# Fitting a minibinder to a bacterial chaperone

The site on this molecular chaperone from Enterobacterales posed a problem of mixed chemistry. Methionines and other nonpolar side chains lay among lysine, arginine and acidic residues, so a binder had to cover greasy surface without stranding charged groups away from water.

The target sequence: MKKNTWIKISALSFAILASASQAESGTTPSVQEQMNGLADLIGSAAFLRDHCGVADIPANKSLSMIAIVTAMDMGWDSREYYPNGESTGMYNAKLDQMGQKVEQSITVDGADVSGTCQSLAANQHIAAFVALAKARG

The starting binder, 66 residues long: SILKFTDENVDLFELFLKIFYDGVDEGKTEEEIMELIKENGVITEENREFIEKEFEKAMDIVKAKQ

A model of the two together, with the target as the first chain:
């Protein structure tokens, strides 16, 4: 049971972020894969803020905008993330909602809060995103 | 010298994205889009470097998909 809990948490879509950074790949993940990876970053940072006592992680509106910047830095087209009827380039409510669902999922699955906090904080992609979020504060 | 995402700076970045993406969807040139960004008061002394870098990245993304 405890081994499987760690495996489930570590199965978040962070492999997509690693693949996007490799020049040899040359392949852009699908829009859904991109949004899943960004939502995983937002939700993990929010969990660290809300349940792990990590200081200086901003509110989800800011996390969502930092995620948009991260996507653009990877060469991803963030226009693709906006649902029909929303103004292109405005606050992305869908991405924010996806991030909230990720935080809720981690909360439900993370019976061992201390171990969950350690695992999330140790993930290199989460740590980099959190460092950026703190710097932009 | 990283730009802080204060409420004002986030609001300006949202406005930047709206003008940029609306401009692309309407077929405006890179120059026309930048002029609209300037005319709408998006750029401040604090955010100029950030906005200019993000504009360049966003234009590169659009050009790569054309």
């Amino acid at each position: 049971m405890k081994k499987n809990t760690w495996i489930k948490i570590s199965a978040l879509s962070f492999a997509i972020l690693a693949s996007a950074s490799q020049a040899e790949s040359g392949t852009t993940p699908s829009v859904q894969e991109q949004m899943n990876g960004l939502a995983d970053l937002i939700g993990s940072a929010a969990f660290l803020r809300d349940h792990c006592g990590v200081a200086d992680i901003p509110a989800n509106k800011s996390l969502s905008m930092i995620a948009i910047v991260t996507a653009m830095d990877m060469g991803w087209d963030s226009r693709e993330y906006y649902p029909n009827g929303e103004s292109t380039g405005m606050y992305n409510a869908k991405l924010d909602q996806m991030g909230q669902k990720v935080e809720q999922s981690i909360t439900v699955d993370g019976a061992d809060v201390s171990g969950t906090c350690q695992s999330l904080a140790a993930n290199q992609h989460i740590a980099a995103f959190v460092a950026l979020a703190k710097a932009r504060g | 010298s990283i730009l802080k995402f204060t409420d004002e700076n986030v609001d300006l970045f949202e406005l930047f994205l709206k003008i940029f993406y609306d401009g692309v969807d309407e077929g405006k040139t890179e120059e026309e889009i930048m002029e609209l960004i300037k005319e709408n008061g998006v750029i401040t002394e604090e955010n100029r470097e950030f906005i200019e870098k993000e504009f360049e990245k966003a234009m590169d993304i659009v050009k790569a998909k054309q």

All structures and outcomes here were computed, with each effect judged from a predicted interface and nothing measured in a laboratory. Each variant was made from the template, meaning the best design up to that point.

## The opening loop and the two contact helices

The first variant changed binder leucine 3 to glutamine and aspartate 25 to threonine, and was expected to hurt badly. In the opening loop, Leu3 had hydrogen-bonded through its backbone to target Arg136, while Asp25 in helix 1 had formed a salt bridge with target Arg79. Threonine cannot supply that charge, but the variant had no reliable placement on the target, leaving the cause uncertain.

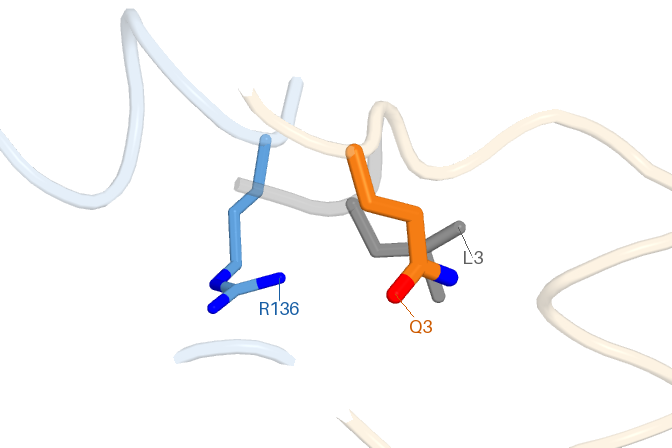
Leucine 3 to glutamine near target Arg136, with the old side chain gray, the new one orange and the target blue. Throughout, dashed lines are the polar contacts of just the one model drawn; the text goes by what most predictions agree on, which may be fewer bonds.

Valine 10 to aspartate with isoleucine 61 to glutamine was also expected to hurt greatly. Val10 in helix 1 had rested on target Met65, and Ile61 in helix 3 on target Met72, Gly75, Trp76 and Asp77. No dependable complex emerged, perhaps because both replacements are costly to withdraw from water.

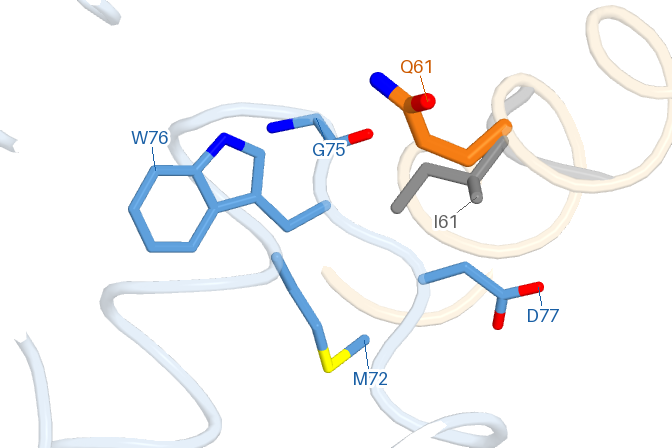
Isoleucine 61 to glutamine, overlaid on the template's pose beside target Met72, Gly75, Trp76 and Asp77.

## The binder's aromatic residues and their surroundings

Changing phenylalanine 5 to tyrosine and phenylalanine 50 to glutamate was expected to hurt severely. In the loop, Tyr5 added a hydrogen bond to target Arg136 but lost contact with target Met65. In helix 3, Glu50 replaced packing against that arginine with a salt bridge. Binder Lys53 also came near the arginine's like charge, and binder Lys18 left target Met90. The new polar bonds apparently did not repay these costs.

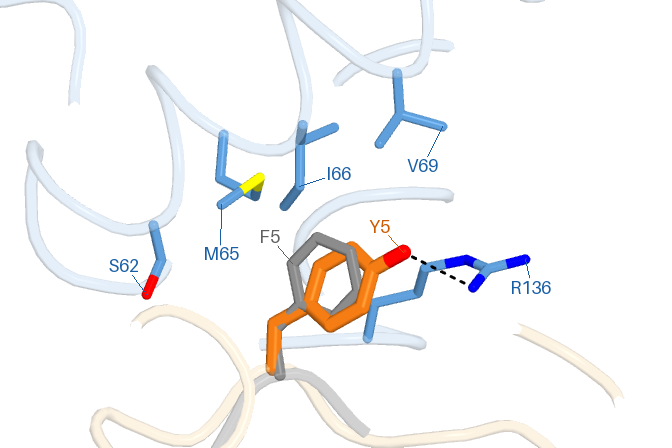
Phenylalanine 5 to tyrosine, with target Met65, Ile66, Val69 and Arg136.

Phenylalanine 50 to tyrosine came with lysine 57 to tyrosine, a pairing expected to hurt a great deal. These helix 3 positions had provided packing against target Arg136 and a salt bridge to target Asp73, respectively. Losing the positive charge may have mattered, though the modelled arrangement was too uncertain to tell.

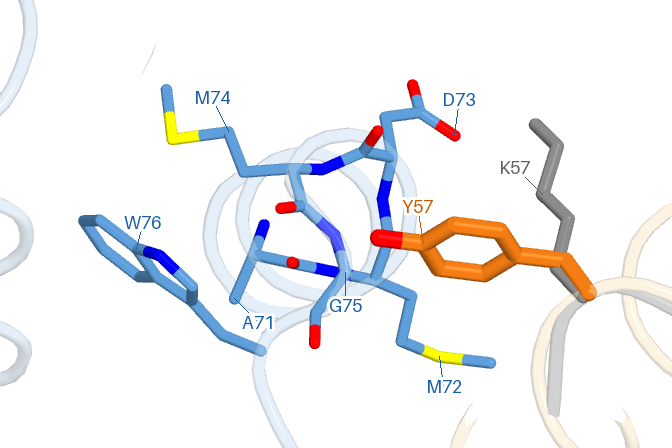
Lysine 57 to tyrosine, superimposed on the template's pose near target Met72, Asp73 and Trp76.

Aspartate 22 to leucine plus phenylalanine 50 to glutamine was expected to hurt sharply. Asp22 in helix 1 had only grazed target Thr88, whereas the Phe50 ring had lain against target Arg136. The ring seemed the likelier loss, but the binder found no convincing position and the edits could not be separated.

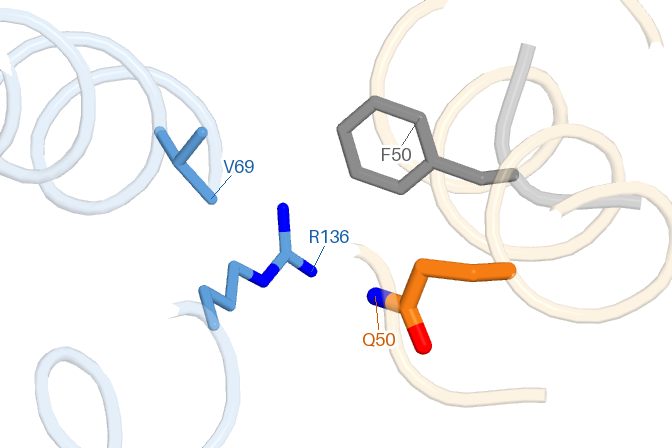
Phenylalanine 50 to glutamine beside target Val69 and Arg136.

## Along helix 1 and out to the edges

The next variant combined leucine 17 to asparagine with phenylalanine 50 to tyrosine, and was expected to hurt heavily. Leu17, midway along helix 1, had fitted against target Met72 and Gly89, a nonpolar contact that a small amide would probably serve poorly. The ring beside target Arg136 changed too, and no trustworthy structure showed which mattered more.

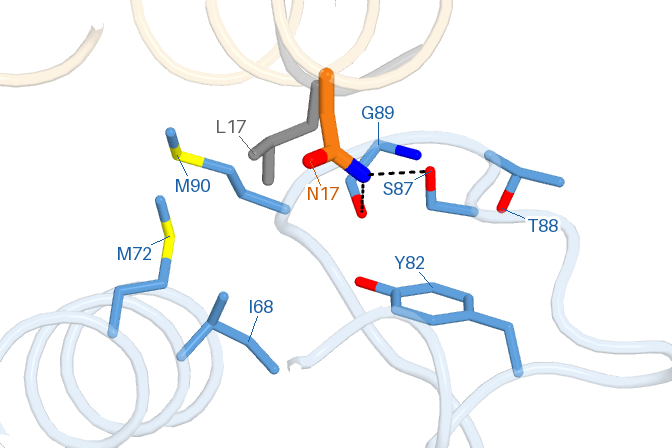
Leucine 17 to asparagine among target Ile68, Met72, Tyr82 and Gly89.

Together, phenylalanine 5 to methionine and tyrosine 21 to glutamine were expected to hurt badly. Phe5 had touched target Met65, Ile66, Val69 and Arg136. Tyr21 had hydrogen-bonded to target Ser78 while leaning on Arg79 and Thr88. Exchanging two broad rings for flexible chains may explain why the prediction settled on no clear binding mode.

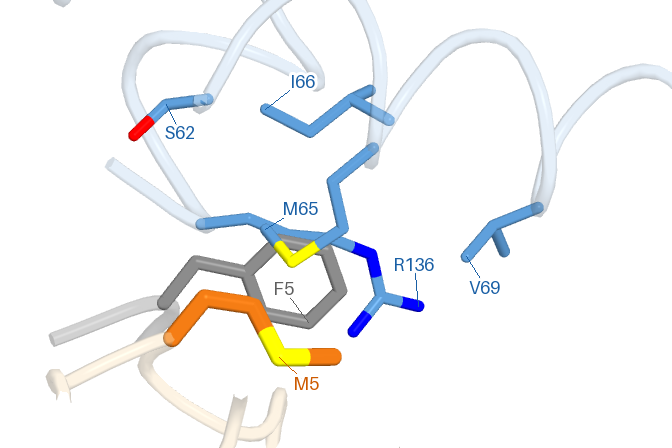
Phenylalanine 5 to methionine near target Met65, Ile66, Val69 and Arg136.

Leucine 3 to aspartate with leucine 17 to tyrosine was likewise expected to hurt greatly. Leu3 had bonded to target Arg136 through its backbone, which aspartate could in principle also do. Tyrosine may have been too bulky for the space by target Met72 and Gly89, although the new contacts could not be read reliably.

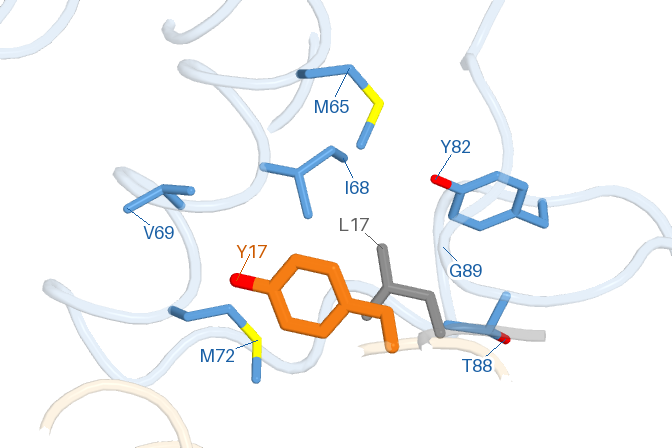
Leucine 17 to tyrosine, with target Met65, Ile68, Met72 and Gly89.

Editing aspartate 25 to tryptophan and lysine 65 to asparagine was expected to hurt severely. Trp25 gave up the salt bridge to target Arg79 and found no lasting partner. At the end of helix 3, Asn65 made a hydrogen bond to target Asp77 where lysine had paired with both Asp77 and Glu80. Both edits removed complementary charges, a plausible reason for the decline. The starting design remained the template.

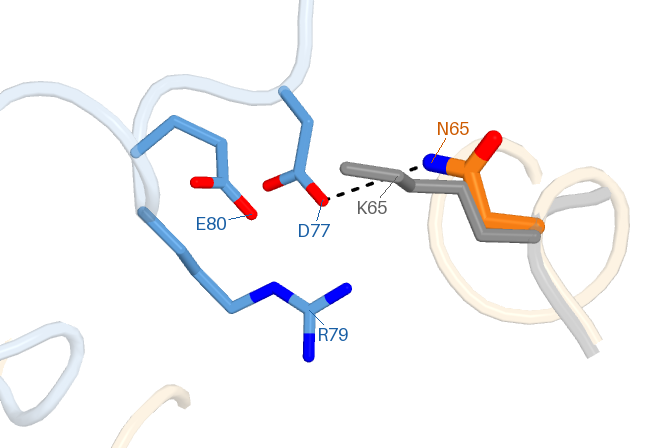
Lysine 65 to asparagine beside target Asp77, Arg79 and Glu80.

## Around target Val69 and Met72

Phenylalanine 5 to glutamine, made with glutamate 54 to tyrosine, was expected to help. Glu54 in helix 3 had held a negative charge close to target Asp73. Tyr54 instead hydrogen-bonded to that aspartate and packed against it and target Val69 and Met72. A nonpolar ring tipped with a hydroxyl suits such a boundary between greasy and charged surface.

Meanwhile, Gln5 made no persistent contact, and binder residues 2 to 4 lost interactions with target Ala135 and Arg136. Binder Val10 gained packing against target Ser62, as did binder Lys57 against target Asp73. The contacts suggested that Tyr54 outweighed the loosened loop, but neither edit was tested alone. Both passed into the new template.

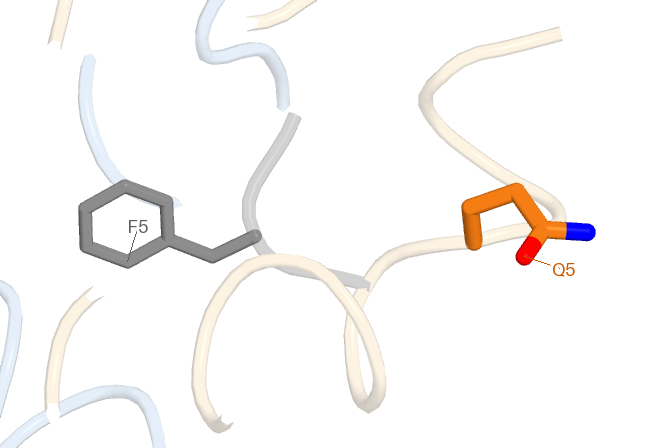
Phenylalanine 5 to glutamine, with the old binder overlaid on the new pose and no target residue near enough to draw.

Leucine 17 to threonine and tyrosine 21 to aspartate were jointly expected to hurt a great deal. In the template, Leu17 still met target Met72 and Gly89, and Tyr21 lay against target Arg79 and Thr88. The variant could not be placed with confidence, possibly because both shorter, more polar side chains left that surface uncovered.

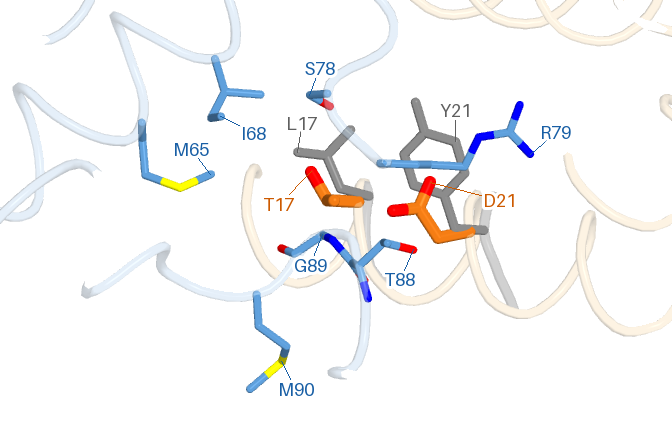
Leucine 17 to threonine and tyrosine 21 to aspartate, overlaid on the template's pose near target Arg79, Thr88 and Gly89.

Leucine 17 to tryptophan with aspartate 22 to serine was expected to hurt heavily as well. Trp17 kept target Gly89 and reached Ile68, Tyr82 and Met90, but lost Met72. Ser22 gave up only a glancing contact with target Ser87. Elsewhere, binder Phe13 moved from target Met65 to Met90, binder Val10 left target Ser62, and binder Asp11 lost its salt bridge to target Lys61. The large ring seemed to gain its own contacts by disturbing those along the helix.

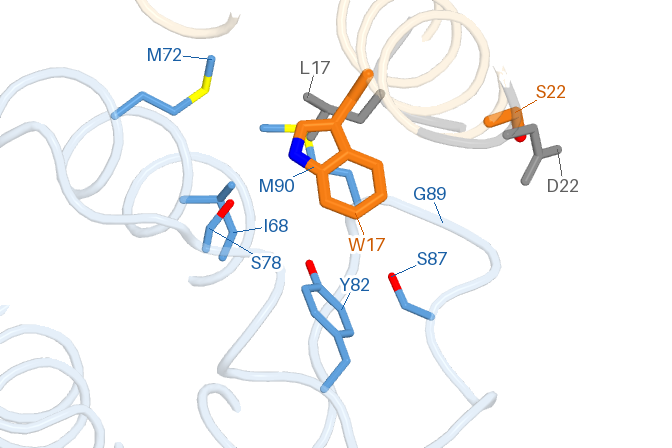
Leucine 17 to tryptophan and aspartate 22 to serine, with target Ile68, Met72, Tyr82, Ser87 and Met90.

## Helix 1 beside target Ser62

Changing valine 10 to threonine and isoleucine 19 to threonine was expected to help. Val10 had packed against target Ser62 and Met65. Threonine, similar in shape but carrying a hydroxyl, kept the Met65 contact, touched target Lys61 and hydrogen-bonded to Ser62. Position 19 had no stable target contact before or after, so Thr10 offered the more direct explanation, though an indirect effect of Thr19 remained possible. The template took on both edits.

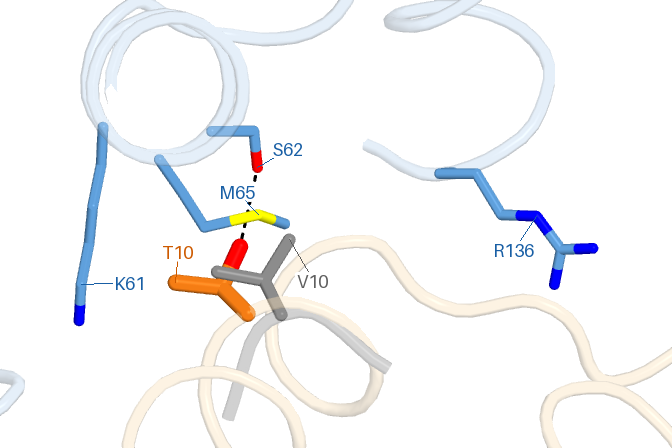
Valine 10 to threonine among target Lys61, Ser62, Met65 and Arg136.

## Helix 3 against the target loop

Lysine 18 to leucine plus isoleucine 61 to asparagine was expected to hurt sharply. Leu18 turned a marginal contact into packing against target Gly89 and Met90. Asn61 hydrogen-bonded to the backbone of target Met72 and still touched Gly75, but lost Trp76 and Asp77. Salt bridges also formed from binder Asp25 to target Arg79 and from binder Lys57 to target Asp73. The poor outcome despite these gains suggested that isoleucine's packing was hard to replace.

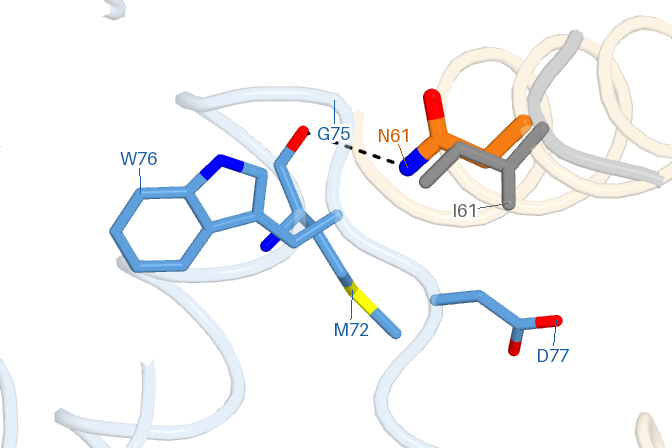
Isoleucine 61 to asparagine beside target Met72, Gly75, Trp76 and Asp77.

A variant carrying lysine 57 to valine and isoleucine 61 to phenylalanine was expected to hurt badly. Valine may have been too short to reach target Asp73 as lysine had, and phenylalanine too large for isoleucine's place against target Met72 and the Gly75 to Asp77 loop. With no credible complex to inspect, both ideas remained inferences.

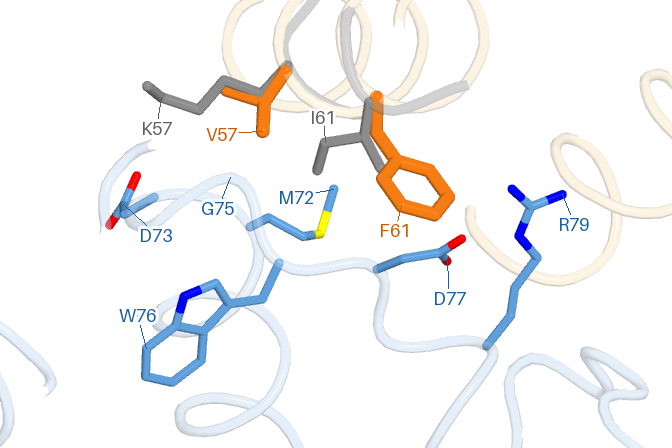
Lysine 57 to valine and isoleucine 61 to phenylalanine, superimposed on the template's pose near target Met72, Asp73, Gly75 and Trp76.

## The amino-terminal ends of the contact helices

Threonine 6 to glutamate with threonine 10 to phenylalanine was expected to hurt. Glu6 lost a faint contact with target Gly137. Phe10 packed against target Lys61, Ser62, Met65 and Tyr91, but had no hydroxyl to bond with Ser62. Wider coverage apparently did not make up for the small polar fit.

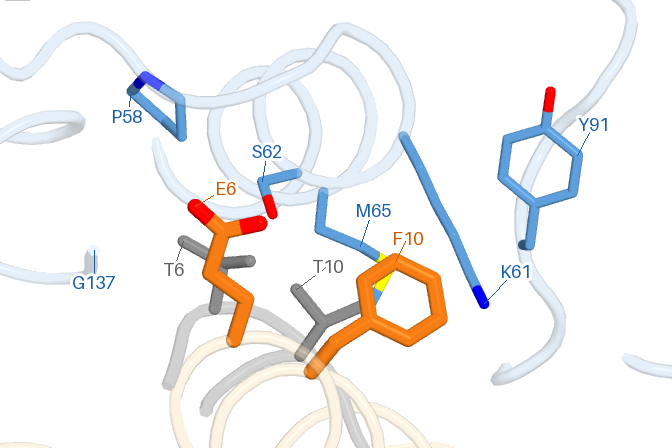
Threonine 6 to glutamate and threonine 10 to phenylalanine, with target Lys61, Ser62, Met65, Tyr91 and Gly137.

Lysine 4 to isoleucine and asparagine 47 to glutamate were expected to hurt greatly. Loop position 4 had no lasting target contact in either form, and position 47 in helix 3 lost only a brush with target Arg136. The hydrogen bond from binder Thr10 to target Ser62 disappeared, but the contacts did not readily explain so large a decline.

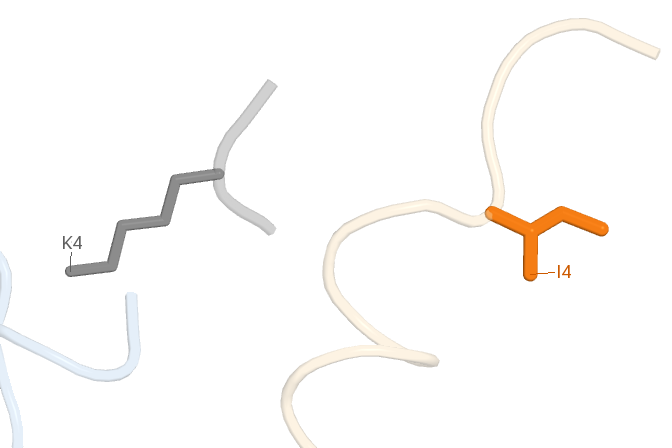
Lysine 4 to isoleucine, with the old binder overlaid on the new pose and no target residue within drawing range.

## The whole interface

The best design carried phenylalanine 5 to glutamine, valine 10 to threonine, isoleucine 19 to threonine and glutamate 54 to tyrosine. Together these edits were expected to help greatly relative to the start, and the interface was predicted with confidence.

Its sequence: SILKQTDENTDLFELFLKTFYDGVDEGKTEEEIMELIKENGVITEENREFIEKYFEKAMDIVKAKQ

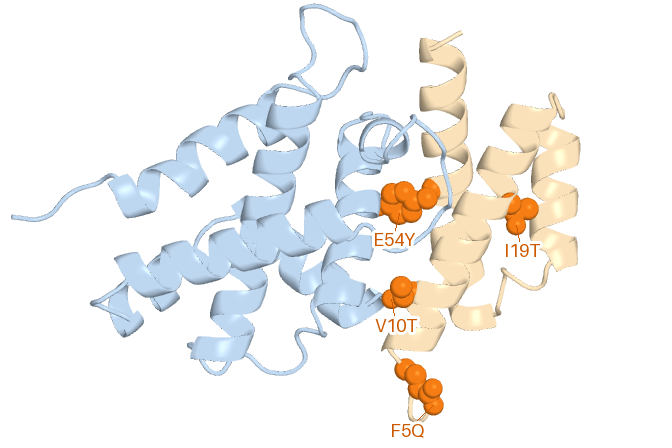
The final complex, with the target pale blue, the binder pale orange and the side chains changed from the start as orange spheres.

The predictions favored a binder whose two contact helices covered the target's Met65, Val69 and Met72 with well-fitted nonpolar groups. Binder Phe13, Leu17, Phe50 and Ile61 supplied these, with Tyr21 resting on target Arg79. Medium-sized aliphatic side chains appeared best at positions 17 and 61, and phenylalanine at 50, although every replacement came with a second edit.

Where that patch met polar residues, the favored side chains could both pack and hydrogen-bond: tyrosine at binder position 54 for target Asp73, and threonine at 10 for target Ser62. Lysines at binder positions 57 and 65 suited the acidic stretch of target Asp73, Asp77 and Glu80.

The predictions argued against a negative charge facing target Asp73, polar or bulky aromatic replacements at binder positions 17 and 61, and giving up snug helix packing merely to add a salt bridge or hydrogen bond.